User: The target is a type II toxin-antitoxin system HicB family antitoxin from Actinomycetota.

Target sequence: MADLYEVLLVDAGQRWHAGWVVDDETETDVLLRHKGKVPAFASRAALEHHAQERGLELQEDLPDEIDLELGGWLPHGLPLPPTAEVSELWHLLYDDPVAGKALSGEELGEAYDDLVEEEPHWFATHGPTARQALADAVQRLRTLLDPG

Starting nanobody, numbered sequentially along the chain: EVQLVESGGGLVQPGGSLRLSCAASGFTFDVFTMAWFRQAPGKEREGVSGIKPSNGRTYYADSVKGRFTISSDNAKNTVYLQMNSLRPEDTAVYYCARWRGFPPPPIREYRVDYWGKGTLVTVSS

A model of the two together, with the target as the first chain:
Amino acid sequence: MADLYEVLLVDAGQRWHAGWVVDDETETDVLLRHKGKVPAFASRAALEHHAQERGLELQEDLPDEIDLELGGWLPHGLPLPPTAEVSELWHLLYDDPVAGKALSGEELGEAYDDLVEEEPHWFATHGPTARQALADAVQRLRTLLDPG
Amino acid sequence: EVQLVESGGGLVQPGGSLRLSCAASGFTFDVFTMAWFRQAPGKEREGVSGIKPSNGRTYYADSVKGRFTISSDNAKNTVYLQMNSLRPEDTAVYYCARWRGFPPPPIREYRVDYWGKGTLVTVSS
Repeated sequence: MADLYEVLLVDAGQRWHAGWVVDDETETDVLLRHKGKVPAFASRAALEHHAQERGLELQEDLPDEIDLELGGWLPHGLPLPPTAEVSELWHLLYDDPVAGKALSGEELGEAYDDLVEEEPHWFATHGPTARQALADAVQRLRTLLDPG
Repeated sequence: EVQLVESGGGLVQPGGSLRLSCAASGFTFDVFTMAWFRQAPGKEREGVSGIKPSNGRTYYADSVKGRFTISSDNAKNTVYLQMNSLRPEDTAVYYCARWRGFPPPPIREYRVDYWGKGTLVTVSS
């Protein structure tokens, strides 16, 4: 059985309300797709209306909010974000069938492992590589966003 | 090495209270959501509550909402579950869990990558 949750994607100051699908049978959780795109709305009400038209029930849980630019770090390299925010963006993108391709490979897998184990040295060691990969993943996600 | 060590379980009368603790080590504490799951005899393990230590956001299963409170002490890498107004149906082994994933907060155990050994809570007169 799949459940639908709200997520807030913040991109350059714009807050998009999107759906997050959690599917127990496939053990996957990904952004909601419609006609190959990710429907993105200016309000929860608009997302809920879209979900209802498709026979989906949006859960009442308060949404988490993700800044797709990590406070400016992705586009500019500064300020340095907290590791918790980097990891949360990574978790959002990694399992996405389109955006996650930018995060594949052994080197990035090692960077992720170090992120979760070695916070004090992570930005010096992996920052430039991770910033590039995450920026590529975010750009892939942006191509999928379909403002409603 | 990741370790999750639960404590605080025991026998309590209906209506009573217990506080569970989970001491975490071996990882960057606030990168993950920390969660409590429970398994009653003969039942599937179910999510009870979760917390993101990085921002303090919490989740509660409907069956415990209003009675249980999850919290964290990030300086001690410890998660707490305050259980009030306990009922016999709260009897279970309670597990601390590290949840790897993006929202929503956790009732699906397939994202749990580390489990504690569990602590038994018995609610009985």

Expert: Every structure and binding outcome here is computed rather than measured.

User: What happens to affinity for the target when p.Thr28Pro is introduced into the binder?

Expert: Predicted affinity falls. Thr28, in CDR1, hydrogen bonds to target Val116, including a bond between the two backbones. Proline lies against target Val116, Glu117 and Glu118 but makes no hydrogen bond. Its missing backbone NH is a likely cause, and Thr28 stays.

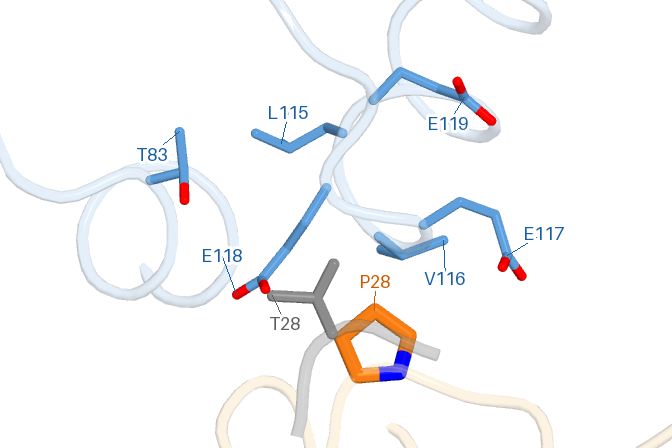
The p.Thr28Pro edit near target Val116, Glu117 and Glu118, with the old side chain gray, the new one orange and target residues blue. These views use one predicted model apiece and draw its polar contacts as dashes; the text counts only contacts that most of the models share.

User: Hypothetically, would p.Val31Ser make this binder worse at binding the target or better?

Expert: Better, the predictions say. Val31 in CDR1 rests against target Ser87 and Val116 and bonds to Ser87 through its backbone. Serine gives up that packing and hydrogen bonds to Ser87 through its side chain. A small polar group may suit this polar spot on the helix. This becomes the best design so far.

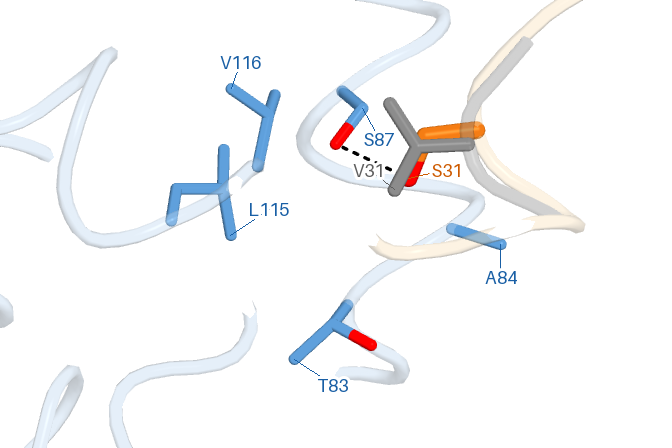
The p.Val31Ser edit beside target Ser87 and Val116.

User: How's binding affected by p.Phe32His/p.Pro105His?

Expert: Positively, as modelled, and both edits carry forward. In CDR1, His32 keeps phenylalanine's contacts with target His91 and Val116, and its polar ring adds a hydrogen bond to target Tyr112. In CDR3, Pro105 only grazes target Asp61, whereas His105 lies against it and target Tyr5. Binder Ser31 also switches to a backbone bond with target Ser87. Since the edits arrive together, neither can be credited alone.

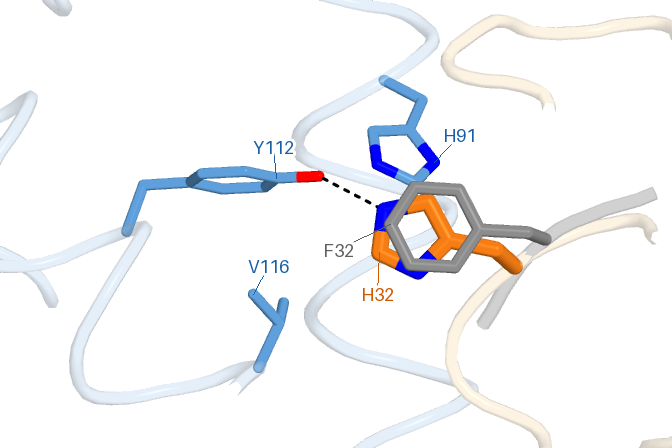
The p.Phe32His edit among target His91, Tyr112 and Val116.

User: Would p.Gly26Ala tighten or loosen the grip on the target?

Expert: It is predicted to loosen it, so Gly26 stays. Either residue at this CDR1 position only brushes target Glu117, though binder His105 loses touch with target Asp61. The local contacts don't explain the drop; the loop may need glycine's backbone freedom.

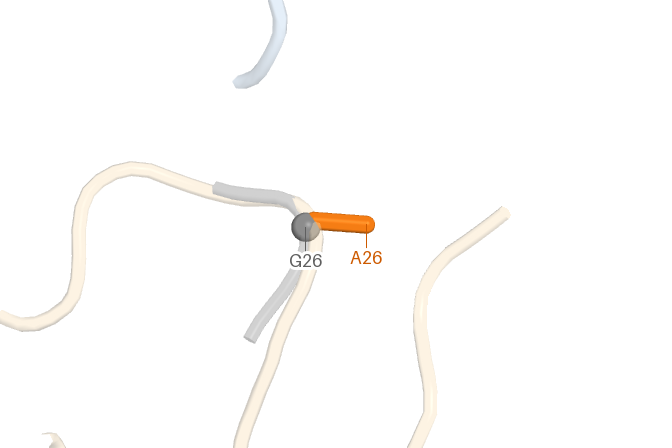
The p.Gly26Ala edit, with no target residue close enough to draw.

User: Would p.Phe102Tyr make the binder better?

Expert: Probably not; it looks far worse in the prediction. Phe102 in CDR3 nestles among target Asp64, Ile66, Glu88, His91 and Leu92. Tyrosine keeps most of these, loses Glu88 and reaches target Val7 and Trp20. This partly greasy pocket may accommodate the extra hydroxyl poorly. Phe102 is kept.

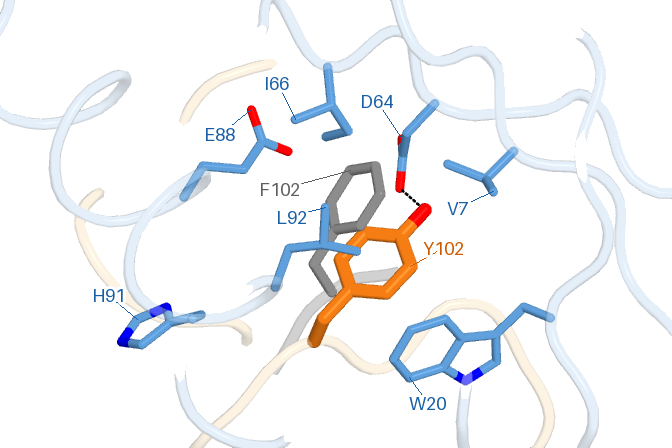
The p.Phe102Tyr edit among target Val7, Trp20, Ile66, Glu88 and Leu92.

User: Is p.Thr28Val an upgrade over the best design so far for binding?

Expert: No, it's predicted to be a sideways move, and Thr28 stays. Valine has threonine's branched shape, retains the contacts with target Thr83 and Glu118 and the backbone bond to target Val116, and adds packing against Val116. The threonine hydroxyl appears dispensable.

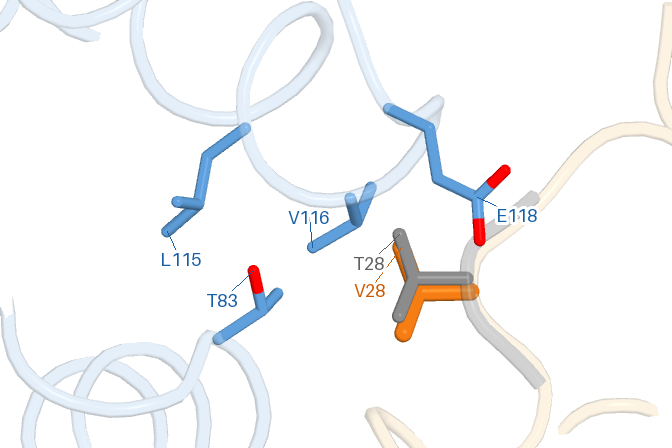
The p.Thr28Val edit beside target Thr83, Val116 and Glu118.

User: What happens to affinity with p.Phe102Leu/p.His105Pro?

Expert: Computed affinity falls sharply, and neither edit is kept. Leu102 reaches only target Trp20 and Leu92, giving up phenylalanine's contacts with target Asp64, Ile66, Glu88 and His91. Pro105 holds on to target Tyr5 but not Asp61. An underfilled pocket is a plausible cause, but the two effects can't be separated.

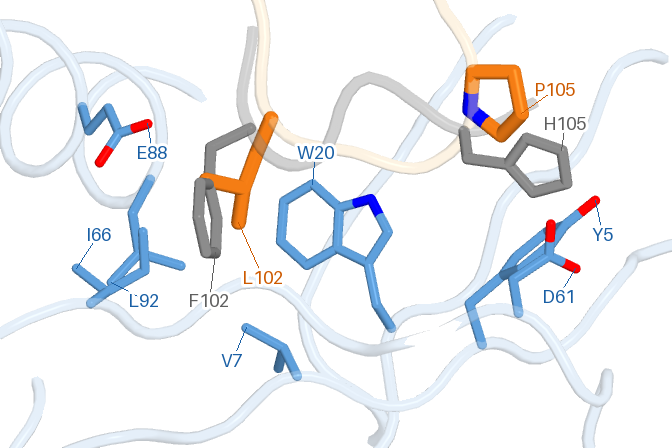
The p.Phe102Leu/p.His105Pro edits near target Tyr5, Trp20, Asp61 and Leu92.

User: Would p.His105Phe make binding worse or better?

Expert: Worse, by prediction. His105 sits against target Tyr5 and Asp61, while phenylalanine leaves both and just skims target Asp64. A wholly nonpolar ring may be a poor match for this acidic loop, so histidine remains.

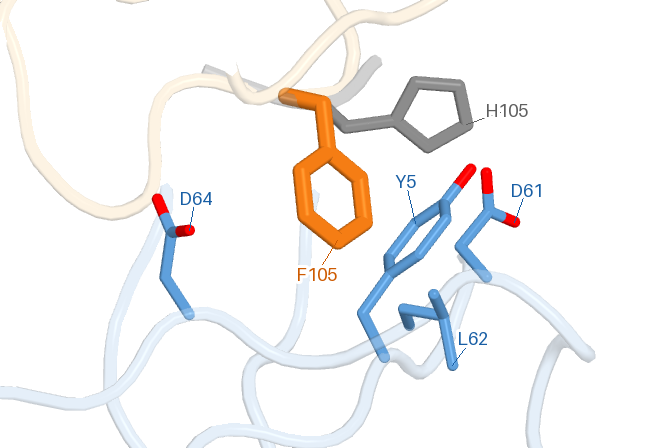
The p.His105Phe edit near target Tyr5, Asp61 and Asp64.

User: How's binding affected by p.Tyr110Gln?

Expert: Very negatively, as modelled. Tyr110 in CDR3 lies along target Glu27 and Thr28 and hydrogen bonds to the backbone of that threonine. Glutamine touches and bonds to Glu27 but loses the threonine, and binder Arg108 swaps its salt bridge from target Asp3 to Asp29. A flexible amide seems no substitute for a rigid ring reaching the strand's backbone. Tyr110 stays.

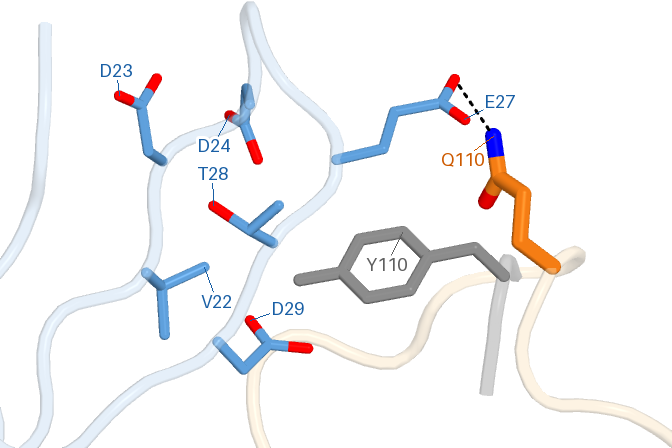
The p.Tyr110Gln edit beside target Glu27, Thr28 and Asp29.

User: Would p.Lys52Tyr/p.Pro106Val tighten or loosen the grip?

Expert: Loosen it greatly, the predictions suggest, and both edits are dropped. Lys52 in CDR2 forms salt bridges with target Asp64 and Glu88, and Pro106 in CDR3 rests on target Tyr5 and Val22. The edited binder has no reliable placement, so its contacts can't be read. Losing the charge, the proline's rigidity or both could be responsible.

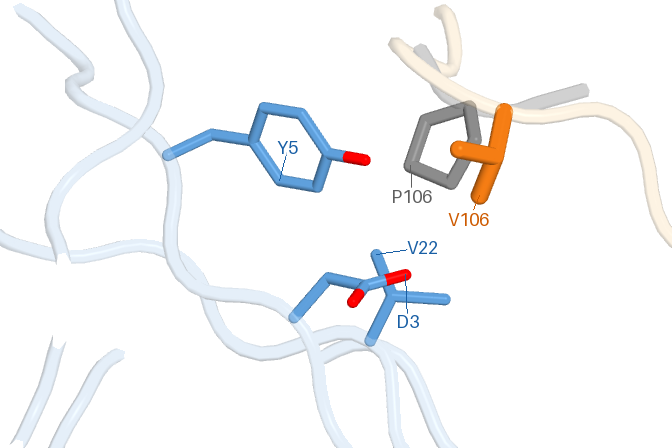
The p.Pro106Val edit near target Asp3, Tyr5 and Val22.

User: Would p.His32Gly make the binder better?

Expert: Probably not; predicted binding looks far worse, and His32 stays. Glycine removes the ring that fits against target His91 and Val116 and bonds to target Tyr112. No trustworthy complex emerges, which suggests this side chain helps seat CDR1 on the helices.

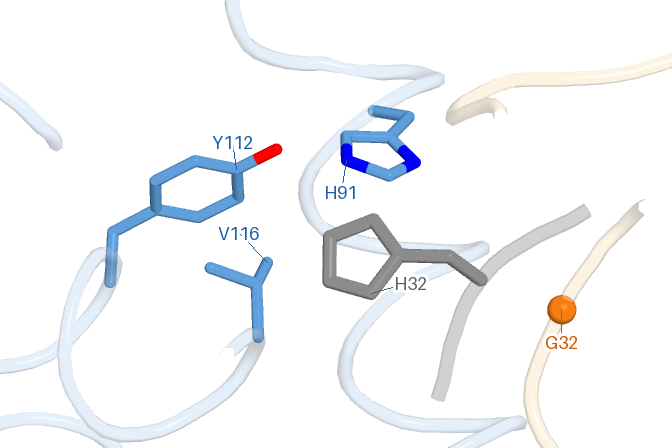
The p.His32Gly edit near target His91, Tyr112 and Val116.

User: Is p.Arg100Tyr an upgrade for binding?

Expert: No, it's a predicted downgrade. Arg100 in CDR3 leans on target Tyr112, whereas tyrosine makes only glancing contact with target His91 and Asp95. Binder Tyr110 also loses its hold on target Thr28, despite new contacts with target Asp29. A long, positive side chain probably suits this acidic surface better, and arginine is kept.

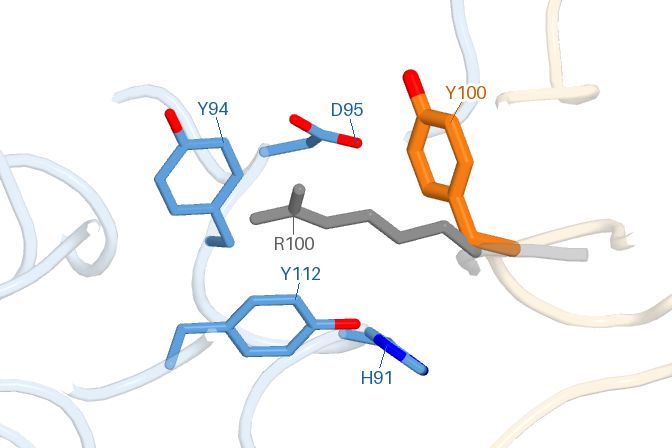
The p.Arg100Tyr edit near target His91, Asp95 and Tyr112.

User: What happens to affinity with p.Tyr110Phe?

Expert: Predicted affinity falls steeply. Phenylalanine still touches target Glu27 and Thr28 and adds target Val22 and Asp29, but without a hydroxyl it loses the bond to the threonine's backbone. In CDR1, the backbone bonds to target Val116 and Ser87 also disappear. Together with the glutamine result, this suggests both ring and hydroxyl are needed, so Tyr110 stays.

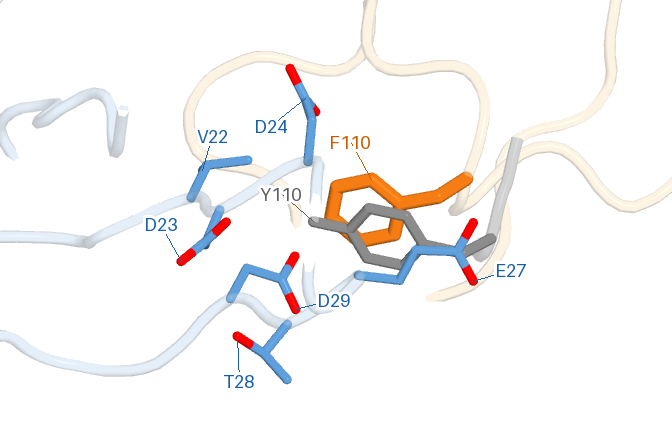
The p.Tyr110Phe edit beside target Val22, Glu27, Thr28 and Asp29.

User: Would p.Pro106Met make this binder worse or better?

Expert: Much worse, as computed, so Pro106 stays. Methionine touches the same target residues, Tyr5 and Val22, although binder Tyr110 loses its packing against target Thr28. Those contacts hardly account for so large a drop. Proline may matter for holding CDR3 in shape.

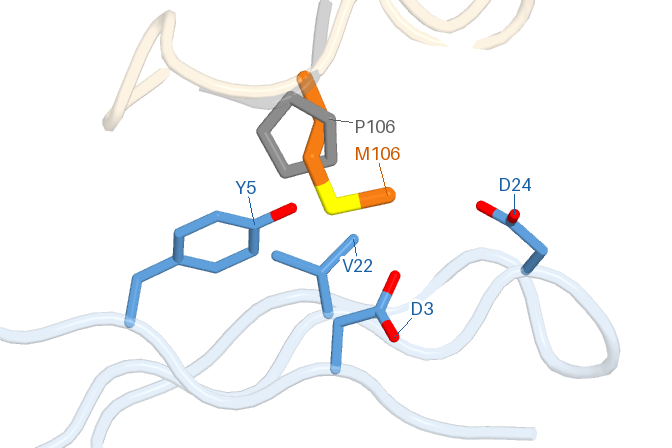
The p.Pro106Met edit beside target Tyr5 and Val22.

User: How's binding affected by p.Pro104Leu?

Expert: Positively, in the prediction, making this the best design so far. Pro104 in CDR3 scarcely meets target Asp64, while Leu104 hydrogen bonds to it through its backbone. Binder Arg57 also settles against Asp64, and binder Tyr110 gains a bond to target Asp29. The benefit may come from the backbone NH that proline lacks, more than from leucine's side chain.

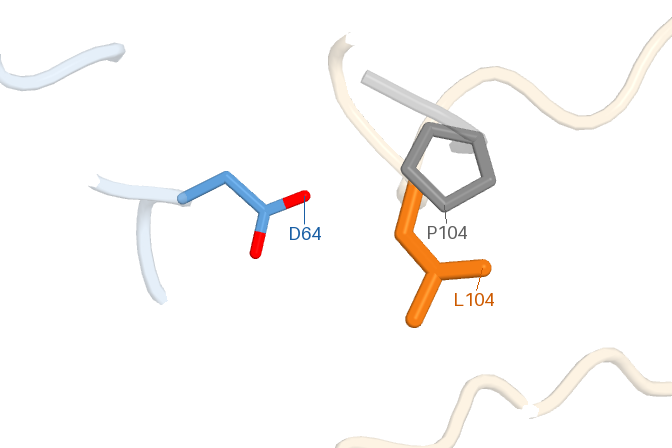
The p.Pro104Leu edit beside target Asp64.

User: Would p.His105Ala tighten or loosen the grip?

Expert: It is expected to loosen it considerably. Alanine keeps histidine's contact with target Asp61 and also touches target Tyr5, while binder Arg57 loses its packing against target Asp64. The contacts explain little, but since phenylalanine also fares worse, histidine's combination of size and polarity may matter. His105 stays.

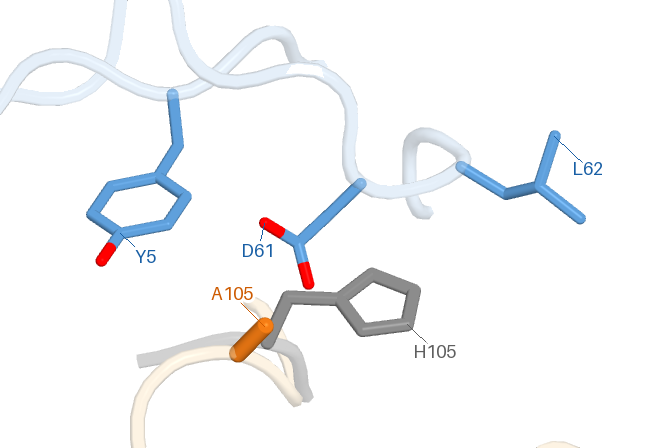
The p.His105Ala edit near target Tyr5, Asp61 and Leu62.

User: Would p.Thr28Asn make the binder better?

Expert: Probably not; predicted binding looks about the same, and Thr28 stays. Asparagine reproduces the contacts with target Thr83 and Glu118 and the backbone bond to target Val116. Valine and asparagine both keep that bond while proline loses it, so the backbone seems to count more than the side chain.

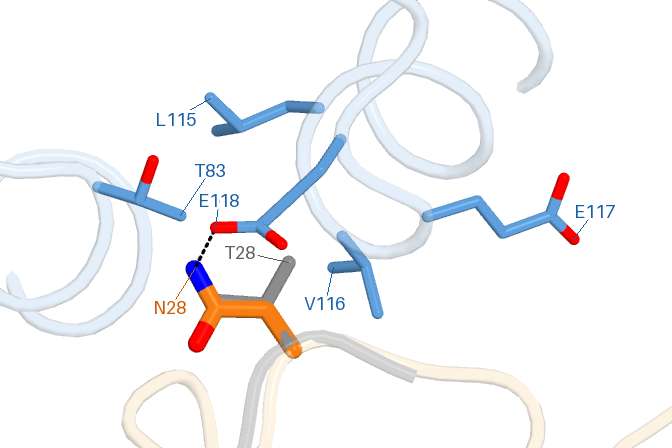
The p.Thr28Asn edit beside target Thr83, Val116 and Glu118.

User: Is p.Pro103Ile an upgrade over the best design so far?

Expert: No, it's a downgrade as modelled. Pro103 in CDR3 fits against target Val7, Trp20 and Asp64. Isoleucine keeps Trp20 and gains target Tyr5 but loses the other two, and binder Tyr110 lets go of target Asp29. Proline's compact ring probably fits this spot better, so it is kept.

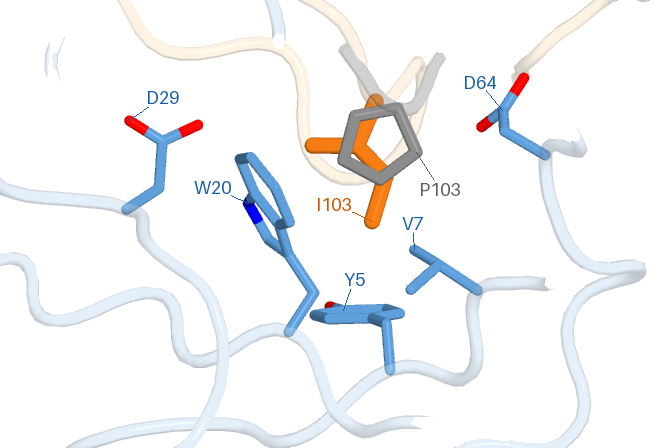
The p.Pro103Ile edit among target Tyr5, Val7, Trp20 and Asp64.

User: Which design is best overall?

Expert: The one carrying p.Val31Ser/p.Phe32His/p.Pro104Leu/p.Pro105His, which is predicted to bind far better than the starting nanobody, with a confidently modelled interface.

Its sequence: EVQLVESGGGLVQPGGSLRLSCAASGFTFDSHTMAWFRQAPGKEREGVSGIKPSNGRTYYADSVKGRFTISSDNAKNTVYLQMNSLRPEDTAVYYCARWRGFPLHPIREYRVDYWGKGTLVTVSS

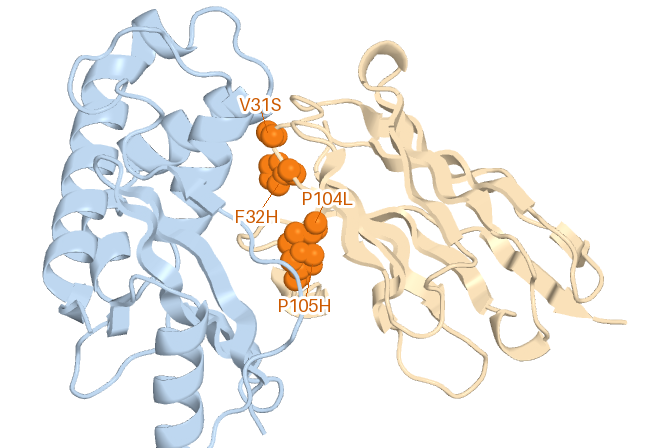
The final complex, with the target pale blue, the binder pale orange and the side chains that differ from the start as orange spheres.

User: What does this target want from a binder?

Expert: The predictions favor a CDR3 with Phe102 filling the pocket around target Ile66 and Leu92, prolines at 103 and 106 against the target's strands, and a backbone NH available at 104 for target Asp64. They also favor histidine at 105 beside target Asp61, and tyrosine at 110, bonding to target Thr28 and Asp29.

In CDR1, they favor glycine at 26, a small polar serine at 31 by target Ser87, and a ring at 32, where histidine bonds to target Tyr112. Position 28 accepts threonine, valine or asparagine, all of which keep the backbone bond to target Val116.

Positive side chains complement the acidic surface. Binder Lys52 and Arg57 pair with target Asp64, Arg100 and Arg111 with target Asp95, and Arg108 with target Asp3 and Asp24, though only Arg100 is tested on its own.

The predictions argue against proline at 28, glycine at 32, and phenylalanine or alanine at 105. The costliest edits include some of the subtlest, adding a hydroxyl at 102 or removing one at 110, even though both touch more target residues.